The target is a cerato-platanin from Boletales.

Target sequence: MMKFSFSLFSLLSLAVLASSQTTTQTLSYDTTYDDSSEPLANLACSDGVYGLETKGYTTLGDLPTYPNVGGVYTVTGWDSPACGTCYNVTYGTTSVLILAVDVSQEGFNVAEASMNTLTGNLATELGRINVQSTQVDASYCGISA

Starting antibody Fv, heavy chain (HC) and light chain (LC): VH: QVQLQESGPGLVKPSETLSLTCTVSGFSIKNFRMHWVRQAPGKGLEWLGVINNRGNTKYNTPFTSRLTISVDTSKNQFSLKLSSVTAADTAVYYCARTFLTLFDHWGQGTLVTVSS VL: EIVLTQSPDFQSVTPKEKVTITCRASQSIEDLLHWYQQKPDQSPKLLIKHASTRASGIPSRFSGSGSGTDFTLTINSLEAEDAATYYCQQIYSVLRTFGQGTKLEIK

A model of the two together, with the target as the first chain:
Amino acid sequence: MMKFSFSLFSLLSLAVLASSQTTTQTLSYDTTYDDSSEPLANLACSDGVYGLETKGYTTLGDLPTYPNVGGVYTVTGWDSPACGTCYNVTYGTTSVLILAVDVSQEGFNVAEASMNTLTGNLATELGRINVQSTQVDASYCGISA
Amino acid sequence: QVQLQESGPGLVKPSETLSLTCTVSGFSIKNFRMHWVRQAPGKGLEWLGVINNRGNTKYNTPFTSRLTISVDTSKNQFSLKLSSVTAADTAVYYCARTFLTLFDHWGQGTLVTVSS
Amino acid sequence: EIVLTQSPDFQSVTPKEKVTITCRASQSIEDLLHWYQQKPDQSPKLLIKHASTRASGIPSRFSGSGSGTDFTLTINSLEAEDAATYYCQQIYSVLRTFGQGTKLEIK
């Protein structure tokens, strides 16, 4: 059975690739990411092979998960390999899919609207929270390879 | 109508700083990444670097110690300073913008000659 | 640094002929390559984006192909105004590079 059938091997490989560790991260907001007209040209995930302009997106509002977008700690600079990665972010019983579009010095820095969804409209009151984060395949955020 | 125009001295002495300004009209510089590209006489195009409206820059590797690109969004301008020039820096200097990775508009270019 | 090597450096061509220009990358750049045309004393003009897509307003005699490391610009039925220098550019890296150029002359 370790030499599993062709279809079992494919399913096992997909499950292993889709699996990632859940971590505790901080999350804050920046209203720059609420602006649907904000050009990607101003962000780290803009041009280059990993950039979102290279995939044909122009502004934050063009992105499939907008306004659930922001800076993520895995994005270390311009055209980081972590650009366009997707995270299932959970606060209490609420989860949102966050698309990485920019750098963050610590944890997540997302649209205020996204933090309001996570917190039940308490983004400005709380300012910064702890969330559970799991990286998922980019397709969950509507980004094709 | 989108226009880019380079301006600055056409003659610079060796060891001095080459300084150019690009003035744009027909669009707001704050919505685009802006680039400098040069072309030595009879030679090919050489990309120098890029700046966005937040002042973040990326420079071609040979120029990282000598090149400064800056932006003034209130004047719709961005600039180039290249220090410690030699005759090898004699070139036509273009400013250009990118949209969706494409250089879609260029200035007409300005020749800068480095000569004693 | 991603190096782009064009071939040929120069070509003297007769109107109506088919012209082929190649660009080879030092590593795979997927289809992340643009072609530019530069006429004498002019700034460059975009011809082909993403290896194969003509830019707006570019005549159908221009076409591009390739991916990975090997790219081709083709001019079917060359016209006199096509006398220019042609450059490939990679956009795989934020540190953009151009090929050294291919100059086409008439006759």
């Amino acid at each position: 059975m370790m030499k599993f059938s062709f279809s079992l091997f494919s399913l096992l490989s997909l499950a292993v690739l889709a699996s990632s560790q859940t971590t505790t991260q901080t999350l804050s907001y920046d209203t720059t990411y609420d602006d649907s007209s904000e050009p990607l040209a101003n962000l780290a995930c803009s041009d280059g092979v990993y950039g979102l302009e290279t995939k044909g997106y122009t502004t934050l509002g063009d992105l499939p998960t907008y306004p659930n977008v922001g800076g993520v700690y895995t994005v270390t600079g311009w055209d980081s390999p972590a650009c366009g990665t997707c995270y299932n972010v959970t606060y209490g019983t609420t989860s949102v899919l966050i698309l990485a579009v920019d750098v963050s010095q610590e944890g997540f820095n997302v649209a205020e609207a996204s933090m309001n969804t996570l917190t039940g409209n308490l983004a400005t009151e709380l300012g910064r929270i702890n969330v559970q984060s799991t990286q998922v395949d980019a397709s969950y955020c509507g980004i094709s390879a | 109508q989108v226009q880019l125009q380079e301006s600055g001295p056409g003659l610079v002495k060796p060891s001095e700083t080459l300084s150019l300004t690009c003035t744009v009209s027909g669009f707001s510089i704050k919505n685009f990444r802006m680039h400098w590209v040069r072309q030595a006489p009879g030679k090919g195009l050489e990309w120098l670097g890029v700046i966005n409206n937040r002042g973040n820059t990326k420079y071609n590797t040979p120029f990282t110690s000598r090149l400064t690109i800056s932006v003034d969004t209130s004047k719709n301008q961005f600039s180039l300073k290249l220090s410690s020039v030699t005759a090898a820096d004699t070139a036509v200097y273009y400013c250009a913008r990118t949209f969706l990775t494409l250089f879609d508009h260029w200035g007409q270019g300005t020749l800068v000659t480095v000569s004693s | 640094e991603i190096v782009l090597t064009q071939s040929p450096d120069f070509q003297s061509v007769t109107p109506k002929e088919k012209v082929t220009i190649t660009c080879r990358a030092s590593q795979s750049i997927e289809d992340l390559l643009h072609w530019y045309q530069q006429k004498p004393d002019q700034s460059p003009k975009l011809l082909i984006k993403h290896a194969s897509t003509r830019a707006s307003g570019i005549p159908s005699r221009f076409s591009g192909s390739g991916s990975g490391t090997d790219f081709t610009l083709t001019i079917n039925s060359l016209e006199a105004e096509d006398a220019a220098t042609y450059y490939c550019q990679q956009i795989y890296s934020v540190l953009r590079t151009f090929g050294q150029g291919t100059k086409l002359e008439i006759k």

Every structure and outcome here is a computed view of the interface, not a laboratory measurement.

Step 1 changes N to Y at HC position 31, numbering sequentially along each chain. This CDR-H1 asparagine rests against target P39. The predicted outcome for binding is an improvement, and the mutant becomes the parent sequence. Tyrosine keeps the proline contact, while HC N52 gains a hydrogen bond to the backbone of target A41 and the HC N53 backbone gains one to target N42. The benefit may therefore come from how the neighboring loop settles.

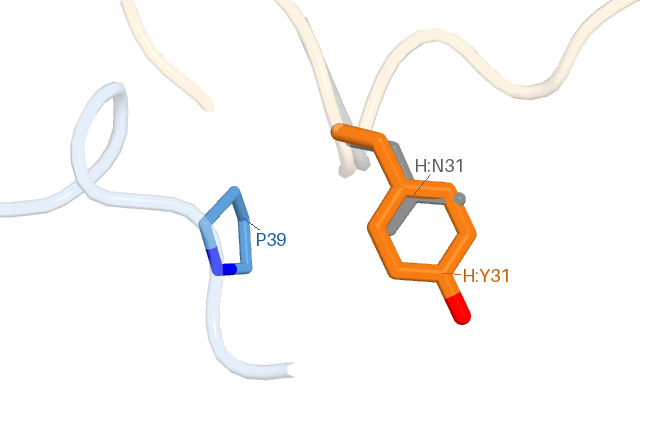
N to Y at HC position 31 beside target P39, with the old side chain gray, the new one orange and the target blue. In every panel, a dashed line is a polar contact in that particular model; a bond that most other predictions lack is treated as absent in the text.

Step 2 changes R to H at HC position 54 in CDR-H2. The arginine lies against target N42, hydrogen-bonds to its backbone and forms a salt bridge with target D102. According to the structural model, the mutation greatly decreases binding, and it is discarded. No reliable complex emerges, possibly because histidine is too short to reach across this site.

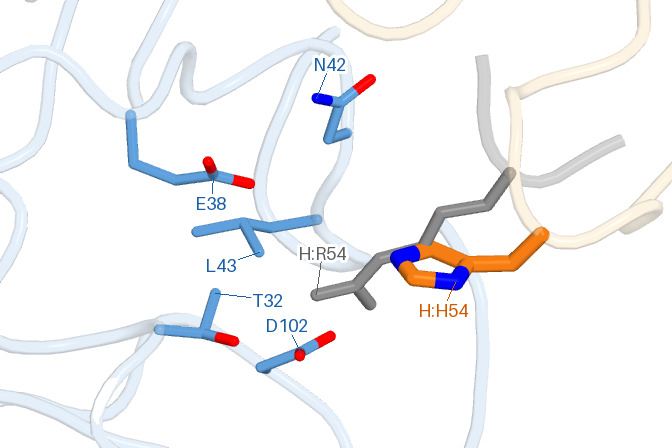
R to H at HC position 54, with target T32, E38, N42, L43 and D102.

Step 3 changes L to N at LC position 32, where CDR-L1 meets target V49 and T54. The model suggests that this leaves affinity far lower than before, so leucine stays. The binder cannot be placed with confidence. A polar amide is probably a poor partner for the methyl groups of this patch.

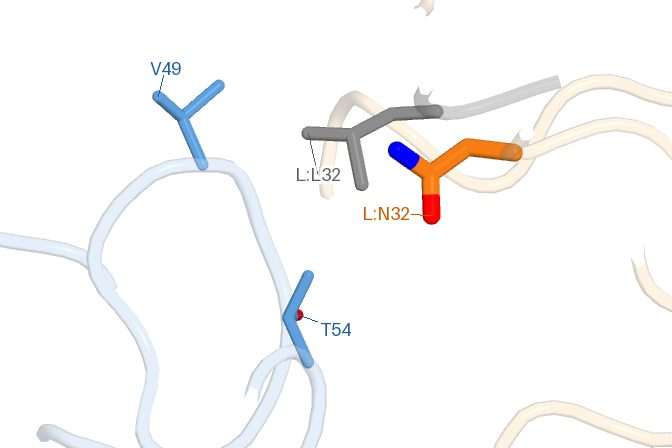
L to N at LC position 32, with target V49 and T54.

Step 4 combines T to Y at HC position 101, L to T at LC position 32 and Y to K at LC position 92. Between them, the original residues cover target V49 and T54. With these mutations, the binder is expected to bind much less tightly, and none is kept. The binding geometry becomes uncertain. All three alter the same patch, so the blame cannot be divided.

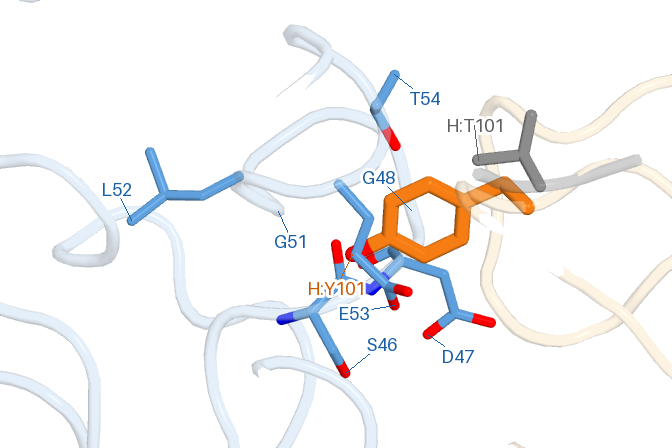
T to Y at HC position 101, overlaid on the parent pose near target D47, E53 and T54.

Step 5 changes R to K at HC position 33 in CDR-H1. The arginine contacts target A41 and W78, hydrogen-bonds to target S46 and forms salt bridges with target D47 and E53. The mutant is predicted to bind more avidly than the parent sequence and replaces it. Lysine preserves these interactions and adds a hydrogen bond to the backbone of target A41. Its compact charged tip may fit this acidic site more easily.

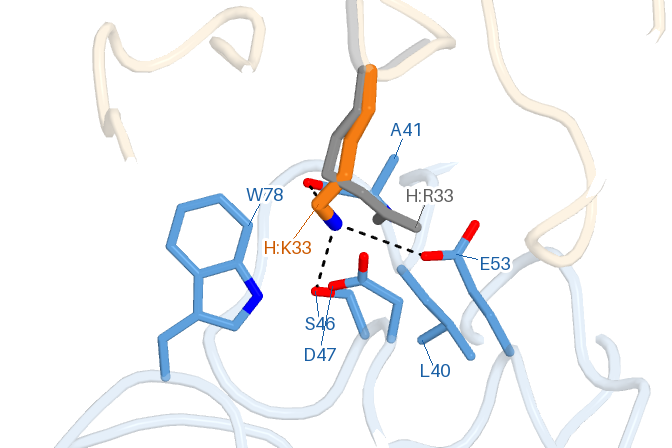
R to K at HC position 33, with target A41, S46, D47, E53 and W78.

Step 6 changes N to G at HC position 53, F to L at HC position 103 and I to V at LC position 91. The asparagine backbone bonds to target N42, the phenylalanine has no consistent target contact, and the isoleucine grazes target G48, V49 and T54. The computed outcome for binding is a steep decline, and the parent sequence stands. Glycine keeps the backbone bond, but valine reaches only target G48. HC K33 also loses its bond to target A41, and HC N56 leaves target W78. The smaller hydrophobic residues may support the loops less well, although neither is tested alone.

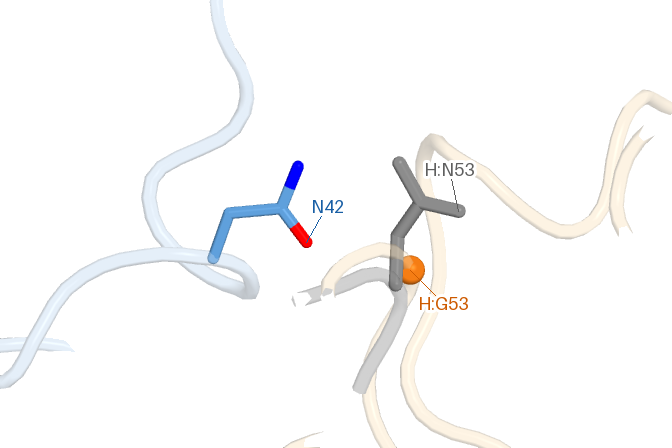
N to G at HC position 53, with target N42.

Step 7 changes R to Y at LC position 96, the CDR-L3 residue that forms a salt bridge with target D47. According to the model, binding is essentially unaffected, and the mutation is set aside. Tyrosine hydrogen-bonds to the same aspartate, while HC N56 loses contact with target W78. A neutral donor appears to serve about as well as a charge here.

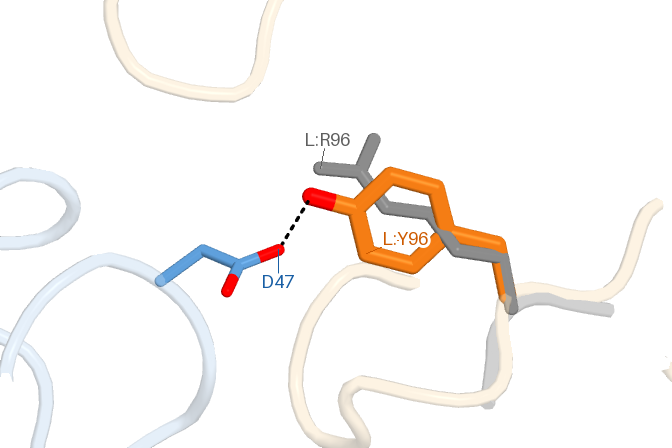
R to Y at LC position 96, with target D47.

Step 8 changes L to I at LC position 32, which touches target V49 and T54. The model suggests that affinity ends up far lower, so leucine is retained. Isoleucine holds only target V49. Elsewhere, HC K33 loses its salt bridge to target E53, HC N56 leaves target W78, and LC V94 leaves target D47. Since the two side chains are similarly hydrophobic, the position of the branch probably matters.

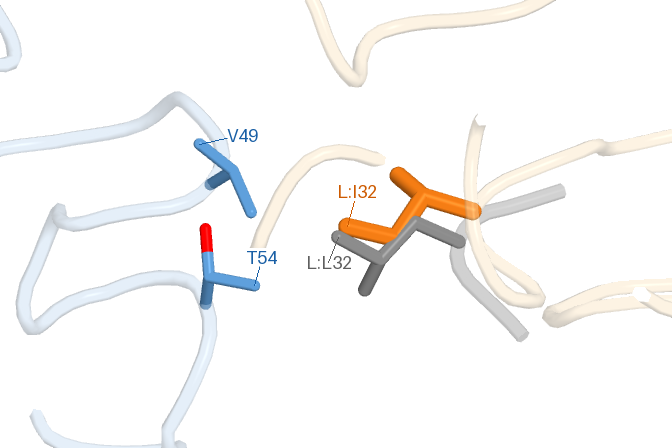
L to I at LC position 32, with target V49 and T54.

Step 9 changes T to A at HC position 57, a CDR-H2 residue at the fringe of target W78. With alanine, the binder is expected to bind about as tightly, and the parent sequence is unchanged. The glancing contact persists, although HC N56 slips off the tryptophan. The threonine hydroxyl seems to contribute little.

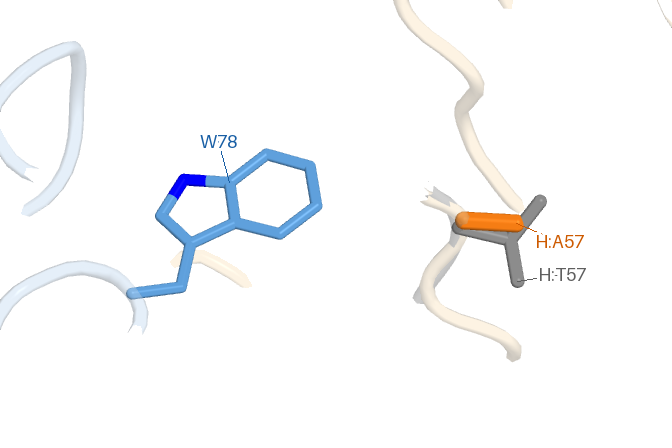
T to A at HC position 57, with target W78.

Step 10 combines R to I at HC position 54, T to K at HC position 101 and S to H at LC position 93. The arginine touches target N42 and pairs with target E38 and D102, the threonine meets target T54, and the serine brushes target G48. In the prediction, this mutant binds far less avidly, and it is dropped. No dependable arrangement is found. Lost salt bridges or crowding could be responsible, but the effects are not separable.

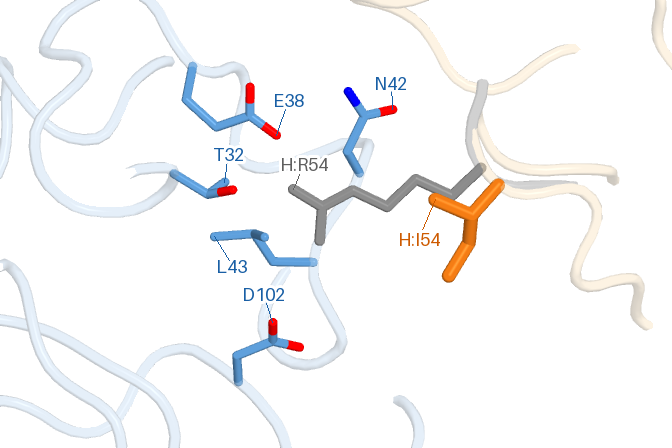
R to I at HC position 54, overlaid on the parent pose near target E38, N42 and D102.

Step 11 changes N to G at HC position 53, N to D at HC position 56 and R to Y at LC position 96. These residues engage target N42, W78 and D47, respectively. The predicted outcome for binding is an improvement, and all three mutations enter the parent sequence. Each position keeps its partner, with tyrosine supplying a hydrogen bond in place of the salt bridge. HC R54 gains contact with target L43, while HC K33 loses its salt bridge to target D47 and HC T101 leaves target T54. Glycine may let CDR-H2 settle differently, but the contacts do not clearly explain the gain or single out one mutation.

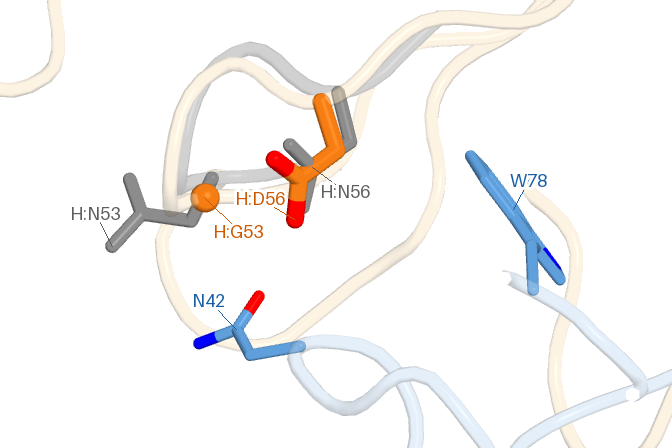
N to D at HC position 56 and N to G at HC position 53, with target N42 and W78.

Step 12 changes N to D at HC position 52, D to Q at HC position 56 and V to L at LC position 94. The asparagine lies against target N42, the aspartate against target W78, and the valine against target D47, W78 and D79. According to the structural model, binding decreases sharply, so the set is rejected. Leucine keeps the valine's partners, but both new HC residues make only faint contact, and HC R54 loses target L43. This pattern hints at a loosened CDR-H2.

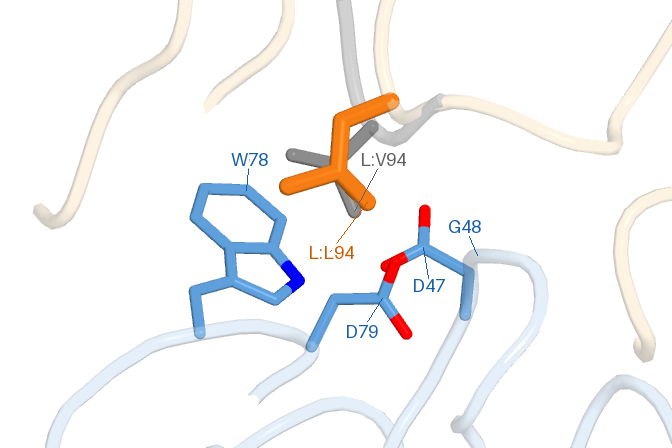
V to L at LC position 94, with target D47, G48, W78 and D79.

Step 13 combines G to T at HC position 53, F to H at HC position 99 and I to S at LC position 91. The glycine backbone bonds to target N42, the CDR-H3 phenylalanine rests on target T58, and the isoleucine skims target G48, V49 and T54. The model puts affinity far lower than before, and the parent sequence remains. The complex is too uncertain to inspect, though making two hydrophobic positions polar is a plausible cause.

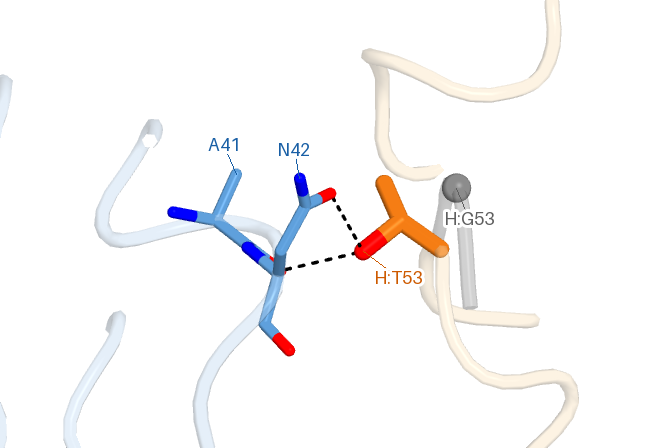
G to T at HC position 53, with target A41 and N42.

Step 14 changes R to Y at HC position 54, where arginine now contacts target N42 and L43 and pairs with target D102. With tyrosine, the binder is expected to bind roughly as tightly, and arginine stays. The ring lies against target N42 and its hydroxyl bonds to target E38. The salt bridge thus seems replaceable when a long side chain finds another polar partner, which histidine may have failed to do in its earlier background.

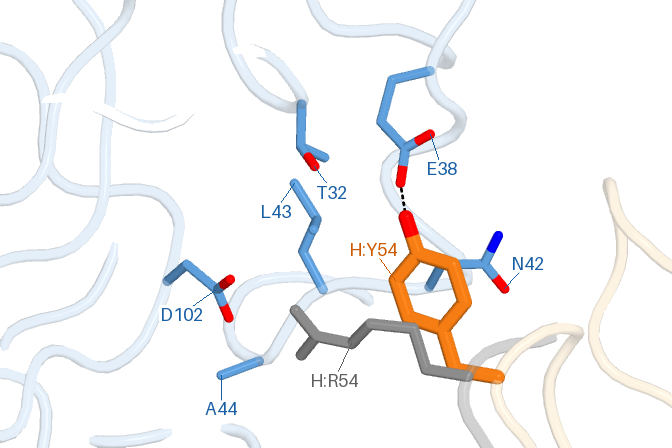
R to Y at HC position 54, with target E38, N42, L43 and D102.

Step 15 changes Y to D at HC position 31, which sits against target P39. The mutant is predicted to bind much as the parent sequence does and is not adopted. Aspartate only brushes target P39 and A41. This tolerance suggests that contact between the two rings is dispensable in the present background.

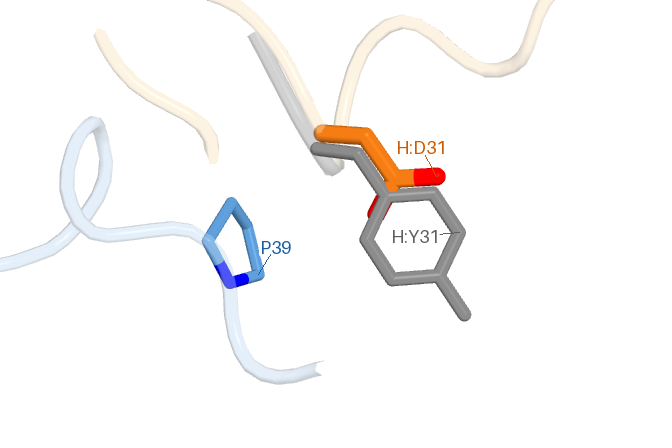
Y to D at HC position 31, with target P39.

Step 16 changes K to R at HC position 33, L to I at HC position 100 and V to I at LC position 94. The lysine engages target A41, S46, D47 and W78, the leucine target E53 and G56, and the valine target D47, W78 and D79. The computed outcome for binding is no appreciable change, and none is carried forward. Arginine trades the hydrogen bonds to target A41 and S46 for salt bridges to target D47 and E53. HC I100 exchanges target G56 for T58, and LC I94 keeps the same partners. These trades may roughly cancel.

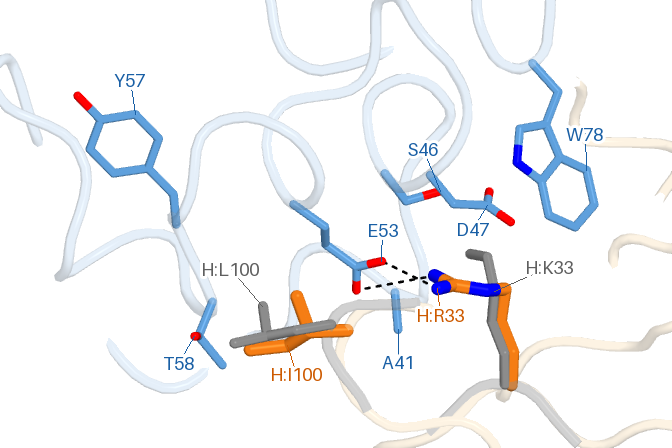
K to R at HC position 33 and L to I at HC position 100, with target A41, S46, D47, E53, T58 and W78.

Step 17 combines K to H at HC position 33, R to Y at HC position 54 and I to V at LC position 91. The lysine bonds to target A41 and S46, the arginine to target N42 and D102, and the isoleucine lightly touches target G48, V49 and T54. According to the model, binding falls greatly, and the mutations are discarded. No trustworthy placement results. Because the tyrosine is tolerated alone, suspicion falls on the short, mostly neutral histidine or on the valine, which also appears in step 6.

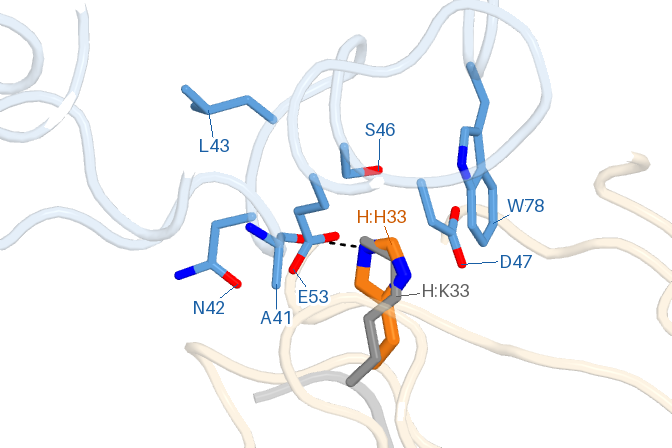
K to H at HC position 33, with target A41, S46, D47, E53 and W78.

The best design is the parent sequence established in step 11, carrying HC Y31, K33, G53 and D56 together with LC Y96. Its interface is modelled with confidence, and its predicted binding is far better than that of the starting antibody.

Final sequence: VH: QVQLQESGPGLVKPSETLSLTCTVSGFSIKYFKMHWVRQAPGKGLEWLGVINGRGDTKYNTPFTSRLTISVDTSKNQFSLKLSSVTAADTAVYYCARTFLTLFDHWGQGTLVTVSS VL: EIVLTQSPDFQSVTPKEKVTITCRASQSIEDLLHWYQQKPDQSPKLLIKHASTRASGIPSRFSGSGSGTDFTLTINSLEAEDAATYYCQQIYSVLYTFGQGTKLEIK

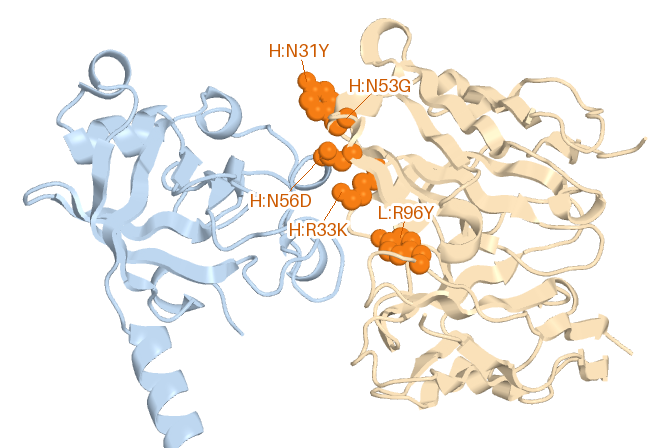
The final complex, with the target pale blue, the binder pale orange and the side chains that differ from the start as orange spheres.

Against this target, the predictions favor hydrogen-bond donors facing the acidic and polar surface. Lysine suits HC position 33, where it reaches target A41, S46 and D47, although arginine is workable. HC position 54 prefers a long side chain with a polar tip, arginine or tyrosine, beside target N42. Either of those residues also serves at LC position 96 opposite target D47. More salt bridges do not necessarily mean better predicted binding.

Around these polar contacts, the predictions favor closely fitted shapes. Leucine at LC position 32 covers target V49 and T54, with LC Y92 alongside, while HC F99 and L100 meet target T58, E53 and G56. Target W78 is surrounded by HC V50, D56 and K58 and LC V94, and target N42 meets HC N52 and the backbone of HC G53. HC positions 31 and 57 allow some variation. The changes to avoid are histidine at HC position 54 and polar or β-branched residues at LC position 32. Shrinking LC I91 also looks unfavorable, although that evidence comes only from combined mutations.